The target was a DUF6884 domain-containing protein from an unclassified Fibrobacter.

Target sequence: MGRIIGLVACSKKKNPEAASDKDKAFPAQDMYKGNIFLKSREYAETNCDDWFILSGKYGLLEKNEEISYYNSYLKDKPAAARREWCTDVLRALEKKGFDLKEDFFIILGGFPYYEYLQKHLNGRVFKCYSGGIYLDTIKDEFFLWKMPQS

Starting nanobody sequence: EVQLVESGGGVVQPGRSLRLSCAASGFAFSFFNMHWVRQAPGKGLEWIGYINLVGYTRYNPSLKSLVTISRDDSTNTLYLQMNSLRAEDTAIYYCAKKKLTRGGPSDLDGFGYWGKGTLVTVSS

Folding the sequences together gives this model.
């Protein structure tokens, strides 16, 4: 009770070493190199009791689970596949012993990651755009930070 | 920039209670865990506890019965209530915000944002 669980969306930008050697495995937390991921990881590590990665390919990942390079993005999938992905993530959370209604989840990610998940989890969404992280579920109180648009 | 300013310290007699305050600015206070840490004369830093963004607290087991941490997100203020003070509770008390995740929530190397501290002296 009172436990806060971070769900951090992966990034498109990946570990260059993994891209150059596709058979080599890395801990999931070391695979993703996008600035939004790195900032979201920092937040989760300093403010959540535990955290997991939301991967478009793998669903729910442990931060130390070893994975190899991949090129599959949730935003590029049709809605049916995104809903199925959400179901798989929810099932994985329950299998780990989390109560979706009693535990408190913070989703740090963009629309494809939170659109279906937020309907089934007790918690908050820290919405992320390509330009930054916004805490727009808490109106007028805070933006975590904003990245420049390129 | 992150700023943390503690207040409420002073000289108190043993057995008395004291409430310390920490005024926070420069960050979105309500979205971060906040910690209290103290340093007794000639001793190292001792983690007291934290309060998370939904108000749940965790304490150093050796201090759990003596302290209560609370927060007021509308005024960006963190509080430490200390009861039944003893001479060994004489210390500089700091509020702190984590910057690094080295170890668990009590890992003192992870605090990158500290107040100047407020001195509490428990003396007859």
């Amino acid at each position: 009770m009172g436990r806060i669980i971070g769900l951090v969306a992966c990034s498109k930008k990946k570990n260059p070493e993994a891209a150059s050697d596709k058979d080599k495995a890395f801990p999931a937390q070391d695979m993703y190199k996008g600035n939004i991921f790195l900032k979201s990881r920092e937040y989760a590590e300093t403010n959540c009791d535990d955290w997991f990665i939301l991967s478009g390919k793998y669903g729910l990942l442990e931060k130390n689970e070893e994975i190899s390079y991949y090129n599959s993005y949730l935003k590029d999938k049709p809605a049916a596949a995104r809903r199925e992905w959400c179901t798989d993530v929810l099932r994985a959370l329950e299998k780990k012993g989390f109560d979706l209604k009693e535990d408190f989840f913070i989703i740090l990610g963009g629309f494809p990651y939170y659109e279906y998940l937020q309907k089934h989890l007790n918690g908050r969404v820290f919405k992320c755009y390509s330009g930054g992280i916004y805490l727009d579920t808490i109106k007028d109180e805070f933006f975590l930070w904003k990245m420049p648009q390129s | 920039e992150v700023q943390l300013v503690e207040s409420g310290g002073g000289v108190v007699q043993p057995g008395r209670s004291l409430r310390l305050s920490c005024a926070a600015s420069g960050f979105a206070f309500s979205f971060f865990n906040m910690h209290w840490v103290r340093q007794a004369p000639g001793k190292g830093l001792e983690w007291i506890g934290y309060i998370n963004l939904v108000g749940y607290t965790r304490y150093n087991p050796s201090l759990k019965s003596l302290v209560t941490i609370s927060r007021d997100d509308s005024t960006n203020t963190l509080y430490l209530q200390m009861n039944s003070l003893r001479a060994e509770d004489t210390a500089i008390y700091y509020c702190a915000k984590k910057k690094l995740t080295r170890g668990g929530p009590s890992d003192l190397d992870g605090f990158g944002y500290w107040g100047k501290g407020t001195l509490v002296t428990v003396s007859s």

All structures and binding effects described here were computed, and none was measured experimentally.

## Variant 1

The nanobody, numbered sequentially, received tryptophan in place of Leu53 and phenylalanine in place of Val54. Both original CDR2 residues touched target Ile4 and Phe104, and Leu53 also reached target Ile106. Relative to the starting baseline, the pair was predicted to be very harmful. No reliable binding geometry emerged; two aromatic side chains may have overcrowded this hydrophobic patch.

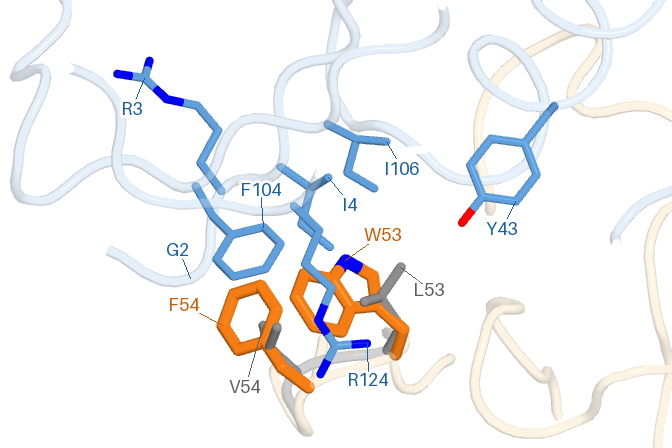
Trp53 and Phe54 overlaid on the baseline pose near target Ile4 and Phe104, with old side chains gray, new ones orange and target residues blue. In every panel, a dashed line is a polar contact in that particular model; the text follows the consensus of the predictions, so the two can differ.

## Variant 2

Threonine went in place of Phe31, tyrosine in place of Phe32 and threonine in place of Asn52. Phe31 had touched target Phe126, Leu135 and Phe142, Phe32 target Tyr43 and Leu144, and Asn52 target Gly2 and Ile4. The prediction was strongly harmful. The binding mode became uncertain, perhaps because added polarity suited the largely hydrophobic CDR1 contacts poorly.

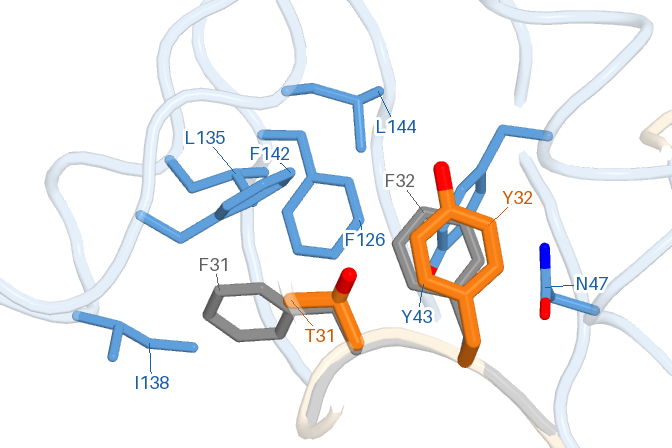
Thr31 and Tyr32 overlaid near target Tyr43, Phe126 and Phe142.

## Variant 3

This variant carried valine in place of Ser30, which had no stable contact, serine in place of Asn33, which lay against target Asn47, and threonine in place of Leu53 at the hydrophobic patch. It was predicted to be very harmful and could not be placed reliably. Shorter, polar residues at 33 and 53 may have covered their partners less well.

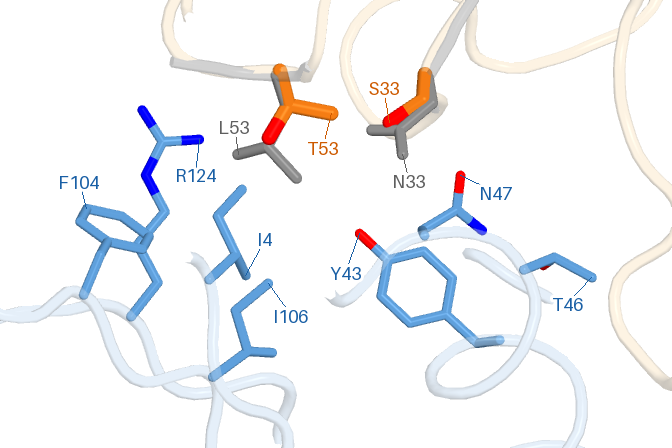
Thr53 and Ser33 overlaid near target Ile4, Asn47 and Phe104.

## Variant 4

Valine in place of Phe32 altered a neighbour of target Tyr43, and phenylalanine in place of Leu53 a neighbour of target Ile4. The modelled effect was severely harmful. New contacts were unresolved, but the replacements plausibly left too little bulk at 32 and too much at 53.

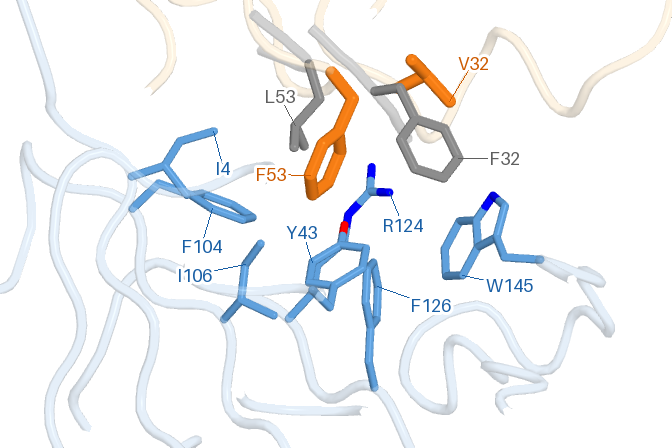
Phe53 and Val32 with target Ile4, Tyr43 and Phe104.

## Variant 5

Tyrosine in place of Phe31, beside target Phe126, accompanied glutamine in place of Asn52 and arginine in place of Thr101. Asn52 had hydrogen-bonded to the target's Gly2 backbone, and Thr101 to its Glu45. Together they were predicted to be very harmful, with no dependable pose. Any attraction between arginine and that glutamate was apparently insufficient.

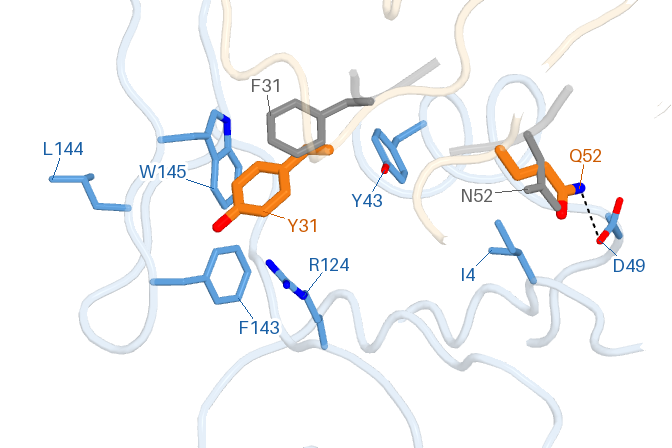
Tyr31 and Gln52 with target Ile4, Tyr43 and Asp49.

## Variant 6

Serine was introduced in place of Ala28, serine in place of Asn52 and methionine in place of Tyr56. Ala28 had touched target Phe142, and the other two the target's N-terminal segment. A strongly harmful effect was predicted. The complex was poorly defined, possibly because two separate contact areas changed at once.

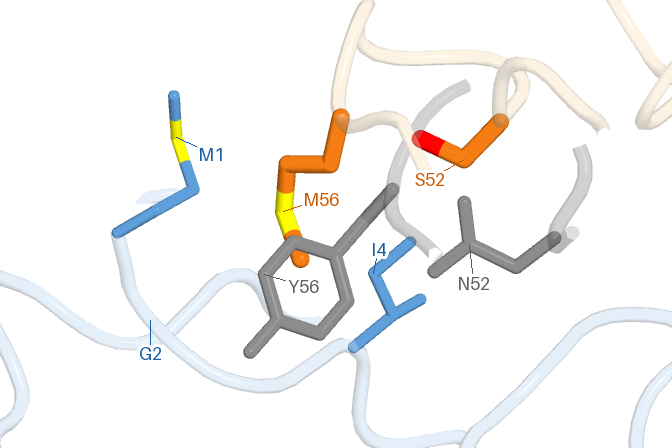
Met56 and Ser52 with target Met1, Gly2 and Ile4.

## Variant 7

Tryptophan in place of Phe32, next to target Tyr43, was paired with glutamine in place of Lys98, which rested against target Thr46. This was predicted to be harmful. The larger ring may have fitted badly, although the uncertain geometry could not confirm this.

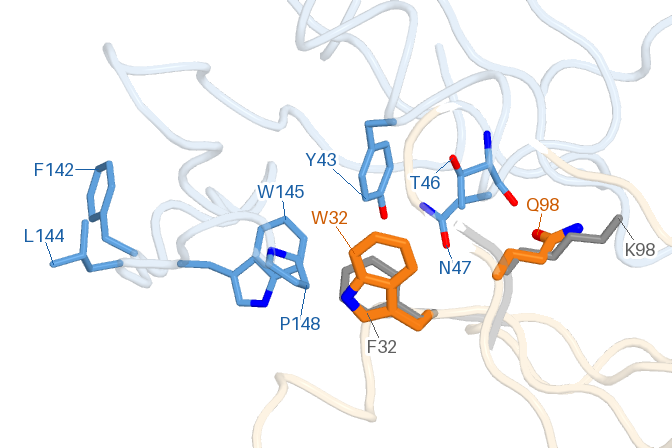
Trp32 and Gln98 with target Tyr43, Thr46 and Leu144.

## Variant 8

Serine in place of Asn52, the partner of target Gly2 and Ile4, returned with phenylalanine in place of Tyr56, which covered target Met1 and Gly2. The computed effect was harmful, and no clear pose formed. Serine may have been too short to fill the asparagine's site.

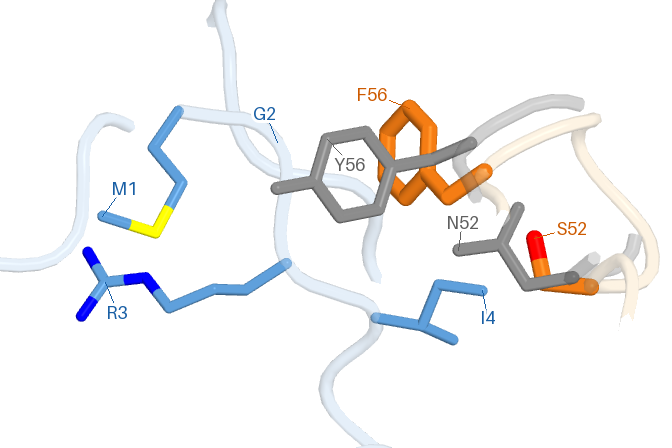
Phe56 and Ser52 with target Met1, Gly2 and Ile4.

## Variant 9

The replacements were isoleucine in place of Phe31, threonine in place of Asn33 and proline in place of Tyr50. The backbones of Phe31 and Asn33 had hydrogen-bonded to target Tyr43 and Asn47, respectively, and Tyr50 to target Asp49. The combination was predicted to be harmful. Its contacts were unclear, but proline lacks tyrosine's hydroxyl and may also have distorted the start of CDR2.

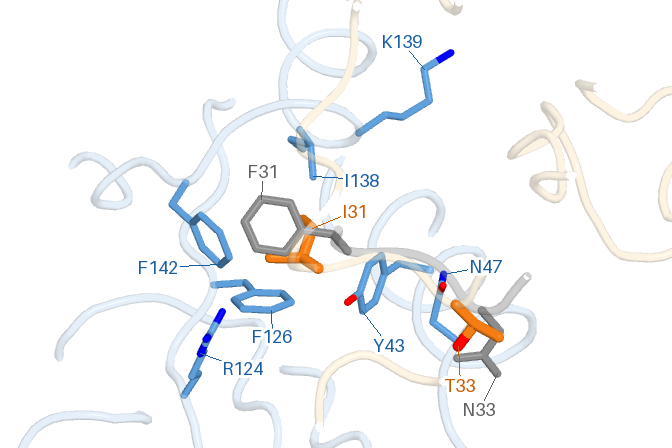
Ile31 and Thr33 with target Tyr43, Asn47 and Phe126.

## Variant 10

Serine in place of Asn33 and threonine in place of Lys98 changed the residues lying against target Asn47 and Thr46. Predicted to be very harmful, the pair left the nanobody without a reliable placement. Both shorter side chains may have fallen short of this end of the target helix.

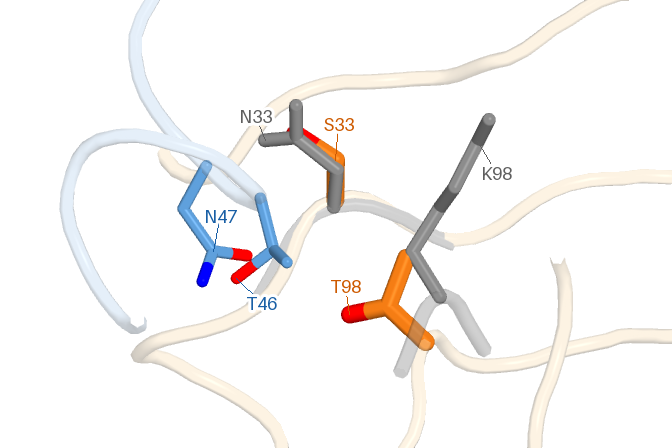
Ser33 and Thr98 overlaid near target Thr46 and Asn47.

## Variant 11

Proline in place of Asn33 and leucine in place of Asn52 altered the hydrogen-bond partners of target Asn47 and Gly2. The prediction was harmful, with an indeterminate interface. Proline has no backbone amide hydrogen and might have disrupted the bond at 33.

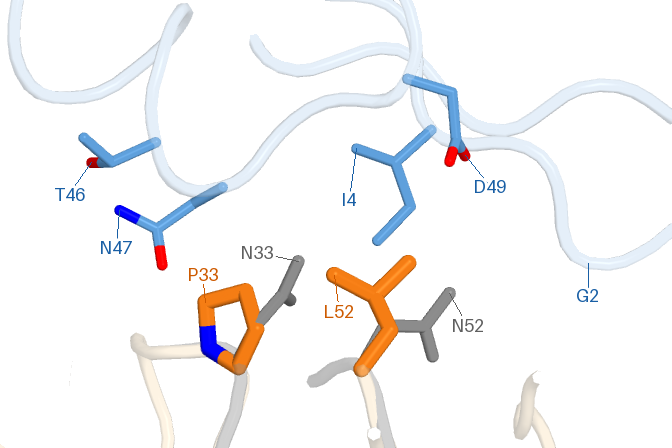
Leu52 and Pro33 overlaid near target Gly2, Ile4 and Asn47.

## Variant 12

Serine went in place of Tyr56, which touched target Met1 and Gly2, and tyrosine in place of Leu100, which only grazed target Thr46. The pair was predicted to be helpful and became the baseline. Ser56 made no lasting contact, Tyr100 remained marginal, and binder Asn52 lost its hydrogen bond to target Gly2. These contacts did not explain the gain.

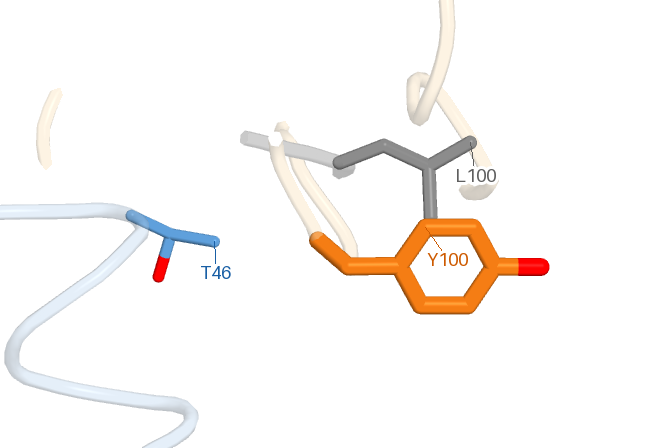
Tyrosine in place of Leu100 beside target Thr46.

## Variant 13

The new baseline received alanine in place of Val54, arginine in place of Tyr100 and proline in place of Thr101. Val54 had touched target Ile4 and Phe104, Tyr100 had brushed target Thr46, and Thr101 had met target Glu45. The set was predicted to be very harmful. No trustworthy pose remained; alanine may have underfilled the hydrophobic patch, or proline may have constrained CDR3.

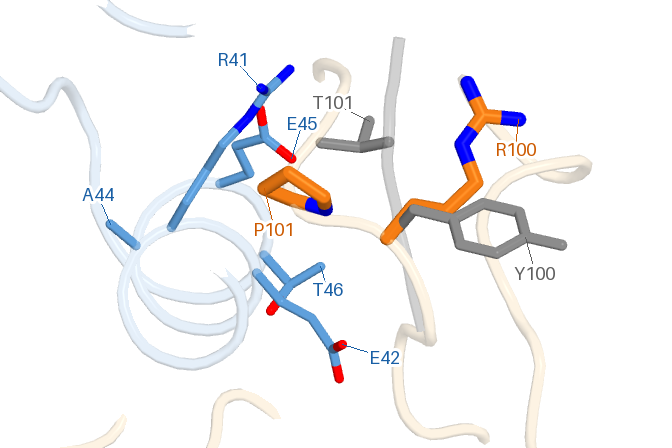
Pro101 and Arg100 overlaid near target Glu45 and Thr46.

## Variant 14

Glutamate in place of Phe32, aspartate in place of Asn33 and alanine in place of Thr101 changed the partners of target Tyr43, Asn47 and Glu45, respectively. The expected effect was severely harmful, and the geometry uncertain. Two added negative charges probably suited a surface bearing target Glu45 and Asp49 poorly.

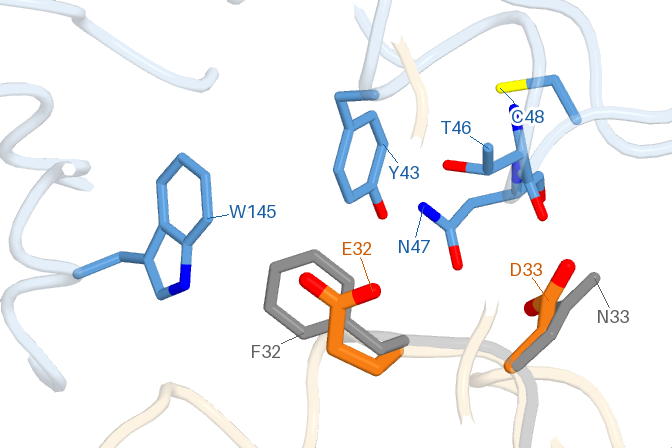
Asp33 and Glu32 overlaid near target Tyr43 and Asn47.

## Variant 15

Isoleucine was put in place of both Leu53, then touching target Ile4 and Ile106, and Val54, touching target Ile4 and Phe104. Predicted to be helpful, both replacements were carried forward. The nanobody shifted: Ile53 kept only target Ile4, while Ile54 added target Gly2 to the earlier contacts. Binder Asn52 and Ser56 both gained hydrogen bonds to that glycine's backbone. Modest aliphatic reshaping seemingly seated CDR2 better against the target's N-terminus.

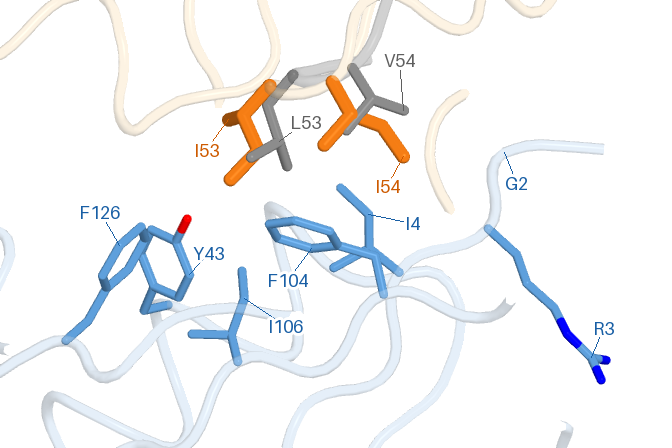
Ile53 and Ile54 with target Gly2, Ile4 and Phe104.

## Variant 16

This variant combined isoleucine in place of Phe31, alanine in place of Thr101 and serine in place of Asp109. Phe31 had touched target Phe126 and Leu135, Thr101 had touched target Glu45, and Asp109 had no persistent partner. The trio was predicted to be helpful and entered the baseline. In a shifted pose, Ile31 retained target Phe126 and the backbone hydrogen bond to target Tyr43, but lost target Leu135. Ala101 still met target Glu45, and Ser109 stayed free. Removing a negative charge may have helped, but no single cause was isolated. The first two replacements had also appeared in variants 9 and 14, suggesting that context mattered.

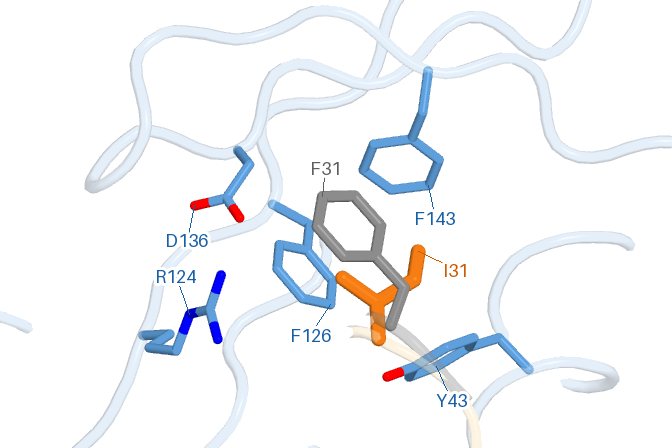
Isoleucine in place of Phe31 near target Tyr43 and Phe126, with the earlier binder overlaid on the new pose.

## Variant 17

Valine in place of Ser56, which hydrogen-bonded to the target's Gly2 backbone, came with methionine in place of Arg58, which skimmed target Met1, Gly2, Arg3 and Asp49. A harmful effect was predicted, so the baseline stood. Val56 touched target Gly2 without the hydrogen bond, and Met58 had no stable contact. Losing the hydroxyl, the positive charge near target Asp49, or both could account for this.

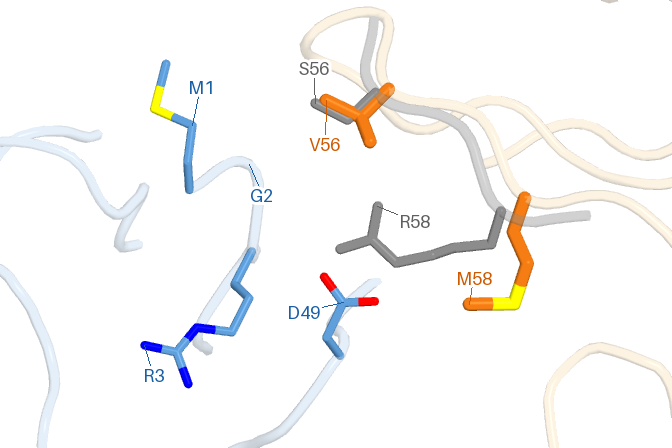
Val56 and Met58 with target Met1, Gly2, Arg3 and Asp49.

## Final design and target preferences

Variant 16, which included the replacements from variants 12 and 15, was the best design and was predicted to be far better than the start, with a well-defined interface.

Final sequence: EVQLVESGGGVVQPGRSLRLSCAASGFAFSIFNMHWVRQAPGKGLEWIGYINIIGSTRYNPSLKSLVTISRDDSTNTLYLQMNSLRAEDTAIYYCAKKKYARGGPSDLSGFGYWGKGTLVTVSS

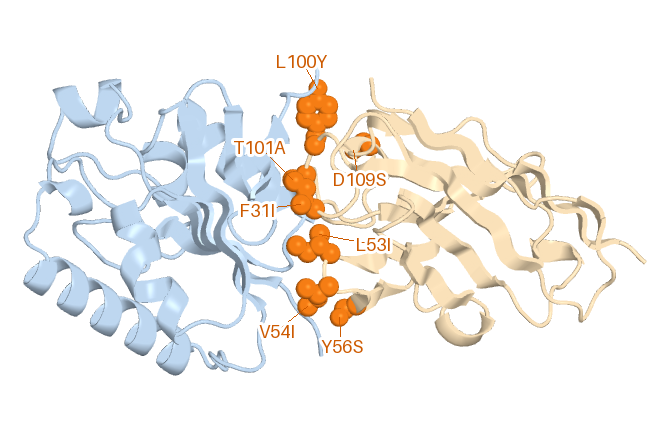
The final complex, with the target pale blue, the binder pale orange and side chains differing from the start as orange spheres.

The predictions favored medium-sized aliphatic residues at binder positions 53 and 54 against the target's Ile4 and Phe104 patch, a hydrophobic residue at 31 against target Phe126, and phenylalanine at 32 against target Tyr43. Hydrogen bonds surrounded these contacts: from the binder backbone at 31 and 33 to target Tyr43 and Asn47, from Tyr50 to target Asp49, and from Asn52 and Ser56 to the target's Gly2 backbone. Binder Lys98 and a small residue at 101 covered target Thr46 and Glu45.

The predictions disfavored aromatic or smaller residues at 53 and 54, valine at 56 together with methionine at 58, and every variant that replaced binder Phe32, Asn33, Tyr50, Asn52 or Lys98. Because replacements always came in groups, these preferences for individual positions remain inferences.